A phenylalanine on a helix was the landmark of this site, with side chains from the starting nanobody gathered around its ring. It belonged to our target, an ABM domain-containing protein from Actinomycetes. Every structure and effect I describe was computed, from predicted complexes scored at the binding interface, and none was measured.

Here was the target: MPYAVIARYRVAPEDTAVVRAALEKMRTHTLREPGNLLYILHTDPADPAIFTIYEQYADESGFEAHKNTPHFAEHILGTIFPRLTERVVSFGSVLD

And here was the starting nanobody: QVQLVETGGGLVQAGGSLRLSCATSGFTISGQPMGWYRQAPGKERELVASITNKSKEYYADSVKGRFTISRDNAKNTISLEMNSLKPDDTAVYYCNIDRGGPRDKINWGQGTQVTVSS

Here is the predicted structure of the unmutated complex.
């Protein structure tokens, strides 16, 4: 069964544009990973400083490989992580 | 309870060396990306170096060739070897780990001060 990751990020309002740009770059690179099945970016309709990322991988090892990529280091660890005020990550197995 | 404790800072002259250490407890660092960040007064916190669960290393351009990140999974520590230090490296240095979970607020420790004098 595909392995799902649901990440919710909150940033300061002034960081919204920088974080959005980094997430768009993350999406471009992540969609090329052999283990990634999808990578969908969302904003909260009531609060543009809240992002949700819905991700699916062929299995959990695909998500582990994702965390080892240079784009993860550059964009998640380098740009996004130091600007986060909150980060919530949930995991799931995709039901048919 | 998860804890991250930075040590090894101090005052050094330009050109000198320091080794920072990040002791972790309450979780196992194996399998997790980790990084060293720094924040100078009046500046944003920036990533200095990171290391993946497969020990791939990434560095900010300002420190490439001078800093080395390493991981010791047996001791549950990460380290930052800093050589050829410059006054511009003066900052508080923090370690952190990219771990997720429900209601996970990002918490930074007190860090360790590095001061490089000319």
């Amino acid at each position: 069964m595909p392995y799902a990751v649901i990440a919710r990020y909150r940033v300061a309002p002034e960081d919204t544009a920088v974080v959005r740009a980094a997430l768009e770059k993350m999406r471009t690179h992540t969609l090329r990973e052999p283990g990634n099945l999808l990578y969908i970016l969302h904003t909260d309709p009531a609060d543009p400083a809240i992002f949700t990322i819905y991700e699916q991988y062929a299995d959990e090892s695909g998500f582990e490989a994702h965390k080892n990529t240079p784009h993860f280091a550059e964009h998640i660890l380098g740009t996004i992580f130091p600007r986060l005020t909150e980060r919530v990550v949930s995991f799931g197995s995709v039901l048919d | 309870q998860v804890q991250l404790v930075e040590t090894g800072g101090g005052l050094v002259q330009a050109g000198g060396s320091l080794r920072l250490s990040c002791a972790t407890s309450g979780f196992t660092i194996s399998g997790q990306p980790m990084g060293w960040y720094r924040q100078a007064p009046g500046k944003e916190r920036e990533l200095v170096a990171s290391i993946t669960n497969k020990s791939k290393e990434y560095y900010a351009d300002s420190v490439k060739g001078r800093f080395t990140i390493s991981r010791d999974n047996a001791k549950n520590t990460i380290s930052l070897e800093m050589n050829s230090l410059k006054p511009d490296d003066t900052a508080v240095y923090y370690c952190n780990i990219d771990r997720g979970g429900p209601r996970d607020k990002i918490n930074w420790g007190q860090g360790t001060q590095v001061t490089v004098s000319s």

Numbering ran sequentially along each chain, with no antibody scheme, and mutations were always in the binder. The landmark was target F81, touched by binder N96, I106 and W108. Binder CDR2 lay against target N68, while CDR3 ran beside the target strand bearing R87 and V89.

We began with D104→G in CDR3, where the aspartate made a backbone-to-backbone hydrogen bond with target R87. The mutant came out far ahead in the prediction and became the current lead. Glycine kept that bond, binder I106 gained a backbone bond to target T85, and binder K56 reached target N68, although binder N53, R99 and G101 lost hydrogen bonds. Glycine's flexibility may have let the loop settle better along the strand.

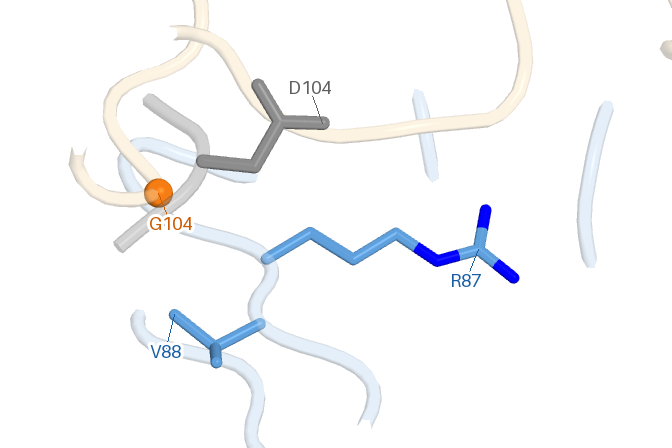
D104→G beside target R87 and V88, with the old side chain in gray, the new in orange and the target in blue. These views use one predicted model apiece and draw its polar contacts as dashes; some don't hold up in repeat predictions, and the text doesn't count them.

Next came Y58→Q/D98→T. The CDR2 tyrosine had bonded to the backbone of target N68 and packed on T69, P70 and A73, while the CDR3 aspartate touched target F72 and L77 and formed a salt bridge with R87. The pair scored far below the current lead. No reliable pose emerged, so I could only suspect that losing the broad ring, the salt bridge or both was responsible.

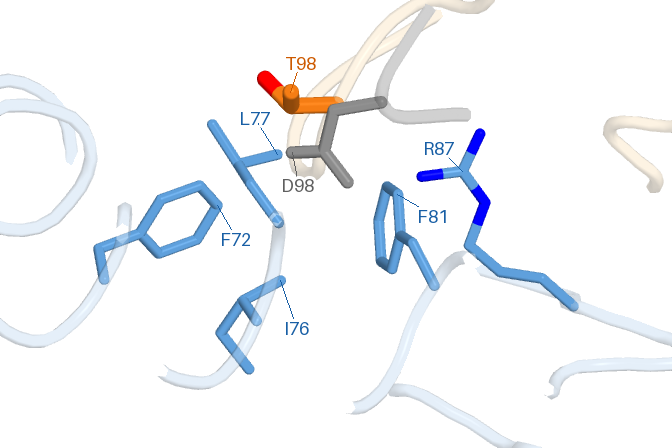
D98→T with target F72, I76, L77, F81 and R87.

K56→H replaced a CDR2 lysine that rested on target N68. This was predicted to diminish binding. Histidine rested on the same residue, leaving the contacts with no explanation to offer.

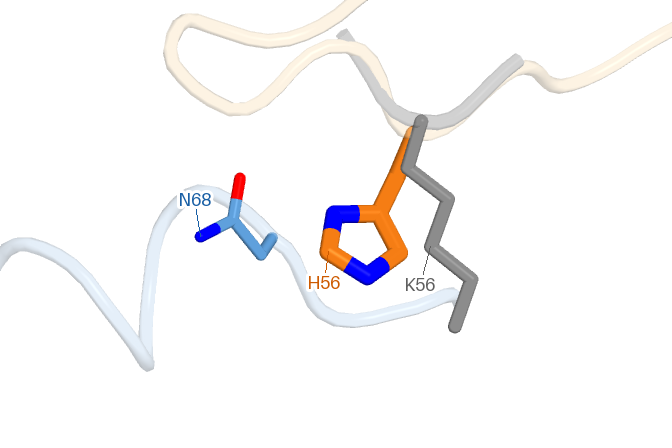
K56→H beside target N68.

In N53→G/G104→D, the CDR2 asparagine had been hydrogen-bonding to the side chain and backbone of target E64 and packing on K67; the glycine held the backbone bond to target R87. The design came out behind in the prediction. G53 only grazed target N68, and D104 only grazed R87 and V88. Binder R99 and G101 regained their strand bonds, apparently too little compensation for the losses in both loops.

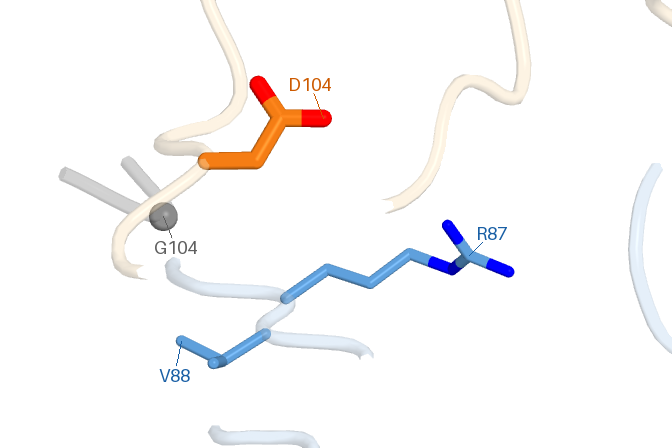
G104→D with target R87 and V88.

The round with I97→L/R103→Y changed CDR3 residues that scarcely met target F81 and V88, respectively. It scored far below the current lead. Leucine remained marginal, tyrosine found no stable contact, and binder P33 left target F72. Such small changes hardly accounted for the drop, so perhaps these residues helped shape the loop.

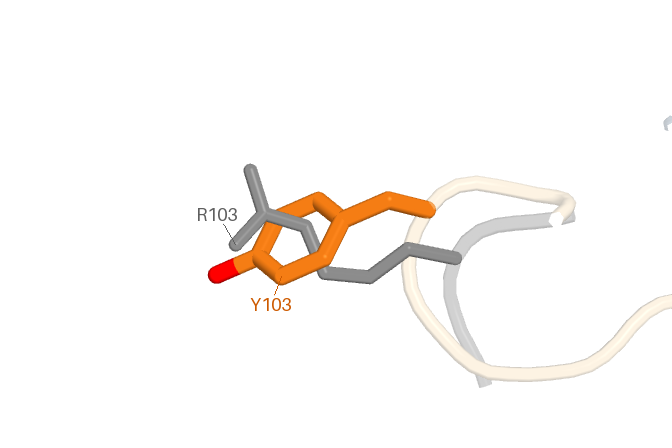
R103→Y, with no target residue near enough to be drawn.

With T52→V/G104→V, we changed a CDR2 threonine that packed on and hydrogen-bonded to target N68, along with the glycine bonded to target R87. The prediction put this design behind. V104 kept the backbone bond, and V52 packed on target K67 and N68 but had no hydroxyl to offer. Binder N53 switched its bonding toward N68, and binder Y58 lost its own bond there. A disturbed CDR2 network was one plausible cause, a stiffer CDR3 another.

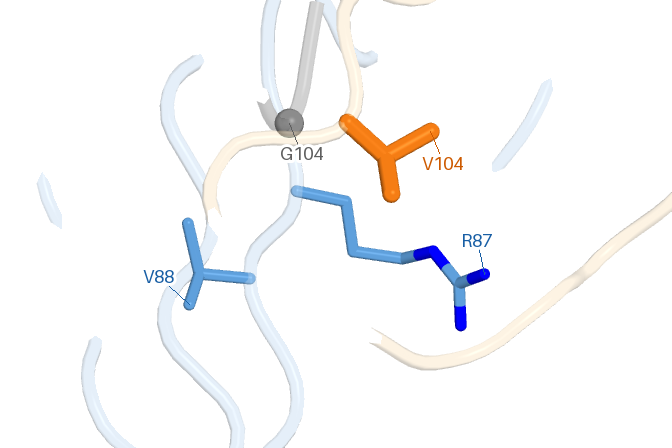
G104→V with target R87 and V88.

D98→A/G104→E again involved the aspartate against target F72, L77 and R87, and the glycine on R87's backbone. It scored about level with the current lead, which stayed. Alanine touched target F81, glutamate kept the backbone bond, and binder R99 and G101 bonded to the strand again. Those gains may have offset the missing salt bridge; evidently neither D98 nor G104 was indispensable.

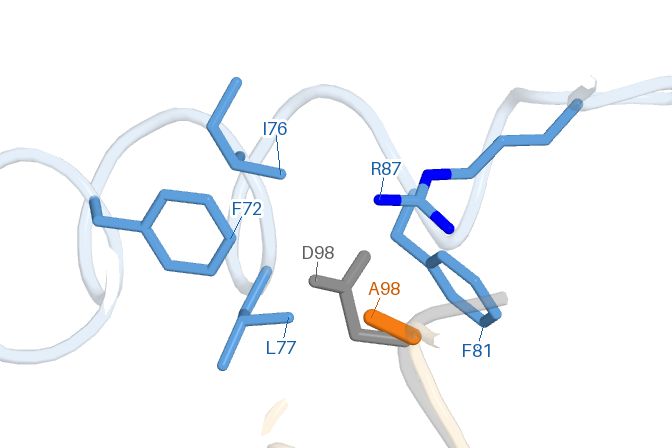
D98→A with target F72, I76, L77, F81 and R87.

Then came N96→Y/I97→S, where the asparagine packed on target F81 and the isoleucine only brushed it. Predicted binding was essentially unchanged, and neither mutation was kept. Tyrosine covered target L77 as well as F81, while serine made no lasting contact. Binder G31 and Q32 gained hydrogen bonds, but T52 lost its bond to target N68, so gains and losses may have cancelled.

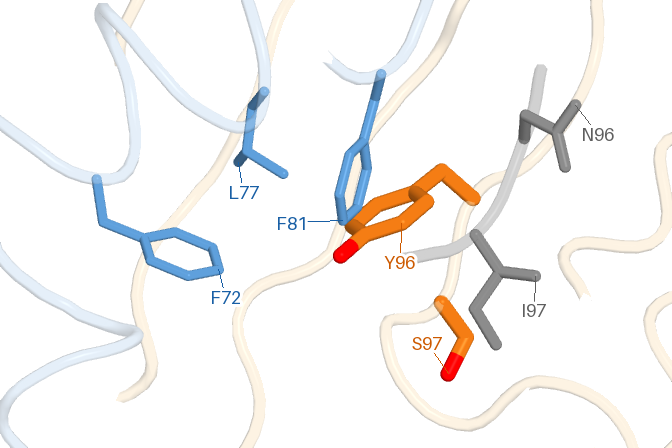
N96→Y/I97→S with target F72, L77 and F81.

T52→N/I106→Q altered the threonine bonded to target N68 and a CDR3 isoleucine that lay across target F81, L84, T85 and E86, with a backbone bond to T85. The pair was predicted to diminish binding sharply. There was no trustworthy pose to inspect. A polar amide probably suited the greasy F81 and L84 surface poorly, though position 52 could have shared the blame.

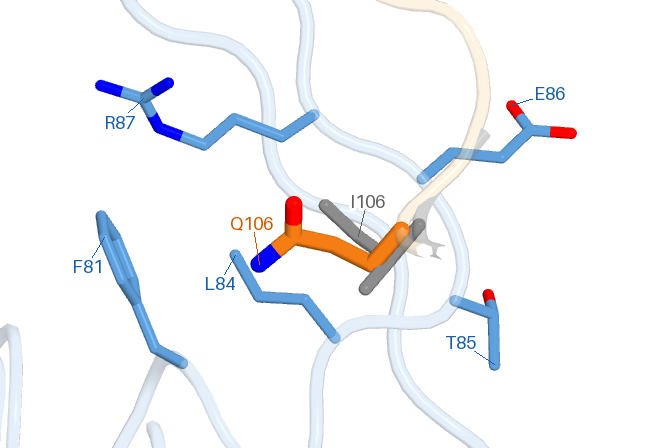
I106→Q with target F81, L84, T85, E86 and R87.

In P33→F/G104→I, the CDR1 proline had packed on target K67 and F72, and the glycine had its usual bond to target R87. This came out far behind in the prediction. Isoleucine preserved that bond, but phenylalanine touched only K67, and binder Y58 lost its hold on target N68, T69 and P70. The larger ring may have pushed CDR2 out of place, although its effect was not isolated.

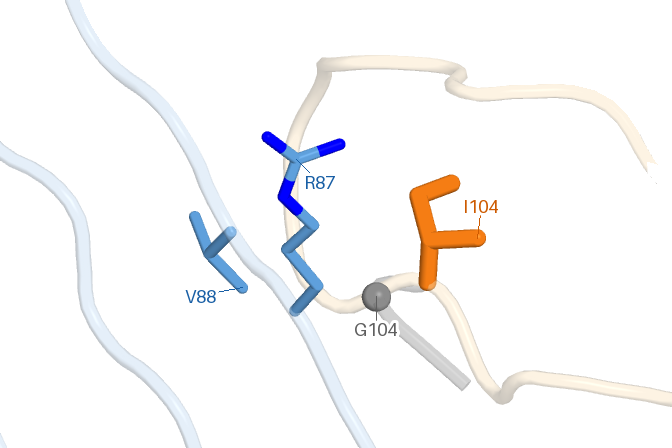
G104→I with target R87 and V88.

T52→S/D98→F returned to the threonine on target N68 and the aspartate that touched target F72 and L77 and paired with R87. It scored above the current lead, and both mutations were carried forward. Serine kept the hydrogen bond and packing. Phenylalanine packed among target F72, I76, L77, F81 and R87, and binder R99 regained its backbone bond to R87. Filling this largely hydrophobic patch plausibly outweighed the salt bridge, though serine may also have contributed.

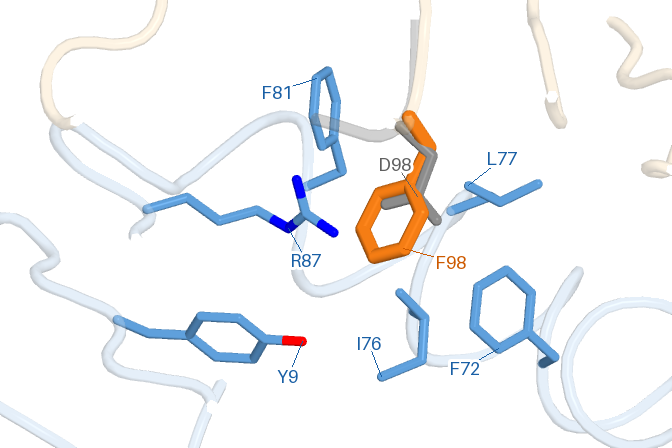
D98→F with target Y9, F72, I76, L77, F81 and R87.

For K54→R/G100→D, the CDR2 lysine had packed on target N68, and the CDR3 glycine had barely reached target R87 and V89. The pair was predicted to boost binding and became the current lead. Arginine added contact with target E64. Aspartate packed on target F63, V89 and F91 and formed salt bridges with K67 and R87. An acid between positive side chains made good chemical sense, but the two mutations had to share the credit.

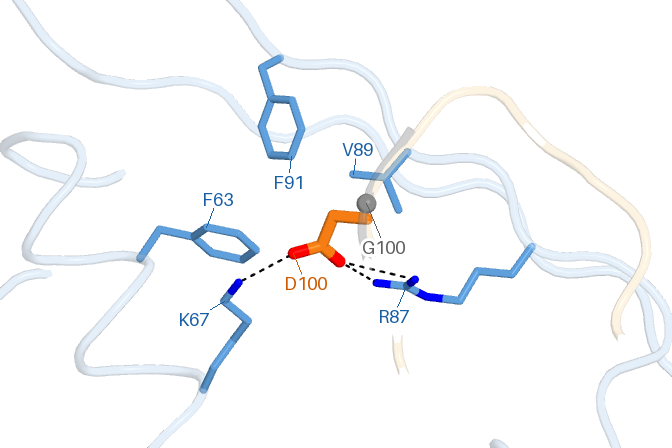
G100→D with target F63, K67, R87, V89 and F91.

P33→W/D100→W changed that bridging aspartate together with the proline, which now lay on target K67, F72 and L77. The result scored far below the current lead. W100 packed widely, including on target F63, F72 and F91, but could form no salt bridges. W33 bonded to target K67's backbone yet missed F72 and L77, and binder S52 and N53 lost contacts. Lost charge pairing and crowding near CDR2 were both plausible reasons.

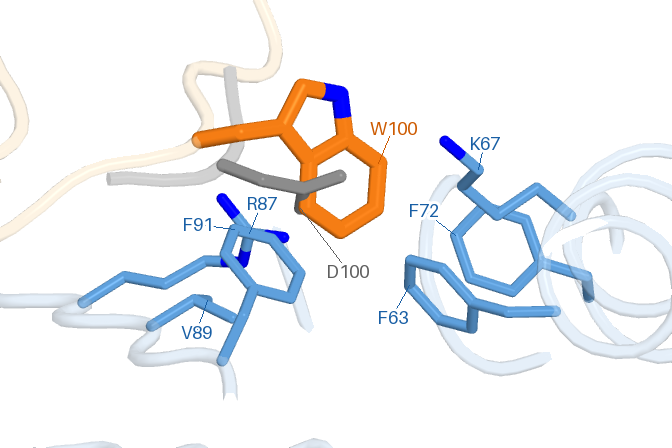
D100→W with target F63, K67, F72, R87, V89 and F91.

In G104→S/I106→K, the original residues made backbone bonds to target R87 and T85, respectively, and the isoleucine packed from F81 across to R87. The mutant came out behind in the prediction. Both bonds vanished: serine only skimmed the strand, and lysine retained just target F81 and L84. This stretch of CDR3 seemed to have loosened from the strand.

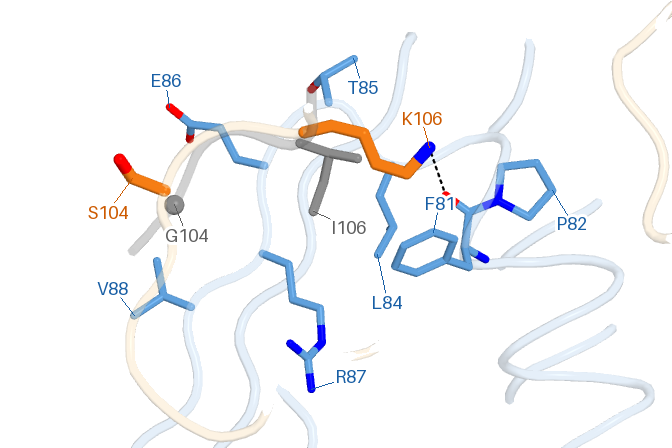
G104→S/I106→K with target F81, L84, T85, E86 and R87.

N53→S shortened the asparagine that bonded to target E64 and packed on K67. It scored about even, so the asparagine stayed. Serine bonded to target E64 and N68, and binder R54 gained a backbone bond to N68, while binder P33 lost its packing. A different small polar residue could apparently serve here.

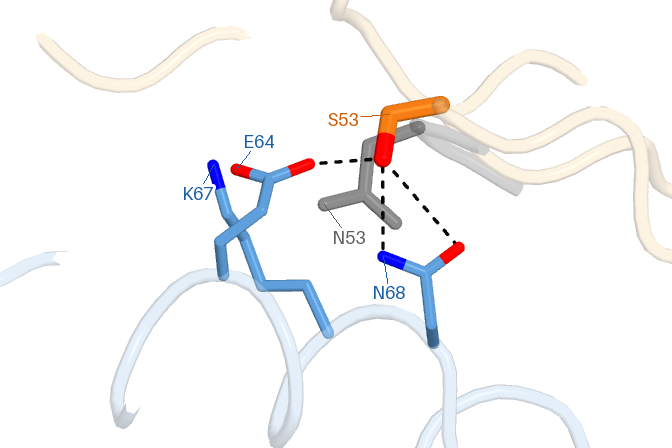
N53→S with target E64, K67 and N68.

S52→Y replaced the serine that packed on and bonded to target N68. This mutation was predicted to diminish binding. Tyrosine packed on target K67 and N68 but bonded to E64 instead, and binder N53 lost its bonds to E64. The ring seemed to displace a neighbor from the work it had been doing.

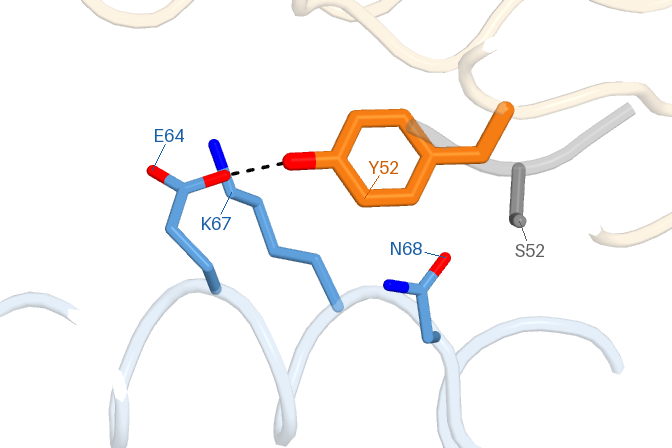
S52→Y with target E64, K67 and N68.

R99→Y changed a CDR3 arginine whose backbone bonded to target R87. The prediction came out roughly tied, and the arginine was retained. Tyrosine made the same bond, although binder P33 left target F72. Since the bond came from the backbone, the side chain probably mattered little.

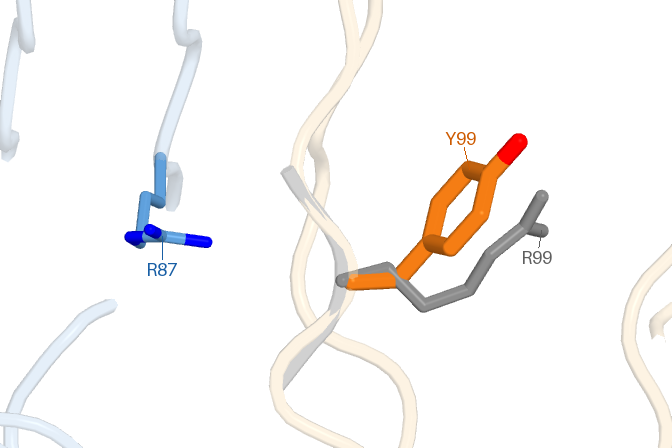
R99→Y beside target R87.

The best design overall carried T52→S/K54→R/D98→F/G100→D/D104→G and scored far above the start, with a confidently predicted interface.

Its sequence was: QVQLVETGGGLVQAGGSLRLSCATSGFTISGQPMGWYRQAPGKERELVASISNRSKEYYADSVKGRFTISRDNAKNTISLEMNSLKPDDTAVYYCNIFRDGPRGKINWGQGTQVTVSS

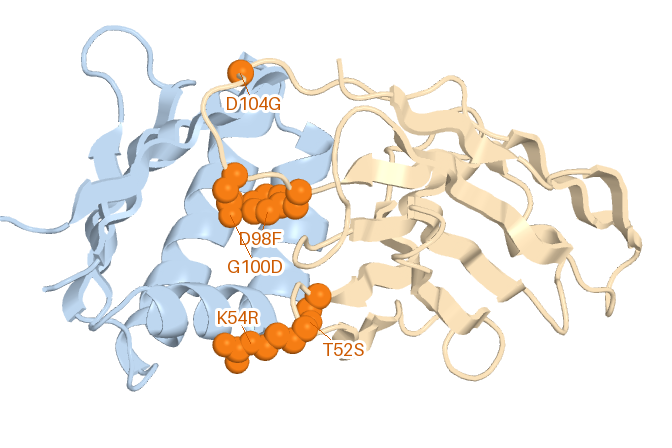
The final complex, with the target in pale blue, the binder in pale orange and the side chains that differed from the start as orange spheres.

So what did this target want? The predictions favored hydrophobic cover around target F81: an aromatic ring at binder 98, reaching F72, I76 and L77, and isoleucine at 106. Framework Y37, L47 and W108 completed that cover, and binder E44 paired with target R83, though none of these was varied. The predictions also favored an acid at binder 100, between target K67 and R87, and backbone pairing along target T85 to V89, with glycine at 104 the best-supported single change.

Around target E64 and N68, they favored a small hydroxyl residue at binder 52, a polar one at 53, arginine at 54, lysine at 56 and tyrosine at 58. The things to avoid were a tyrosine at 52, histidine at 56 and, on the weaker evidence of paired mutations, large rings at 33 or 100, polar residues at 106 and changes at 97 and 103 together. Extra contact was favored when it left the neighboring hydrogen bonds and charge pairs in place.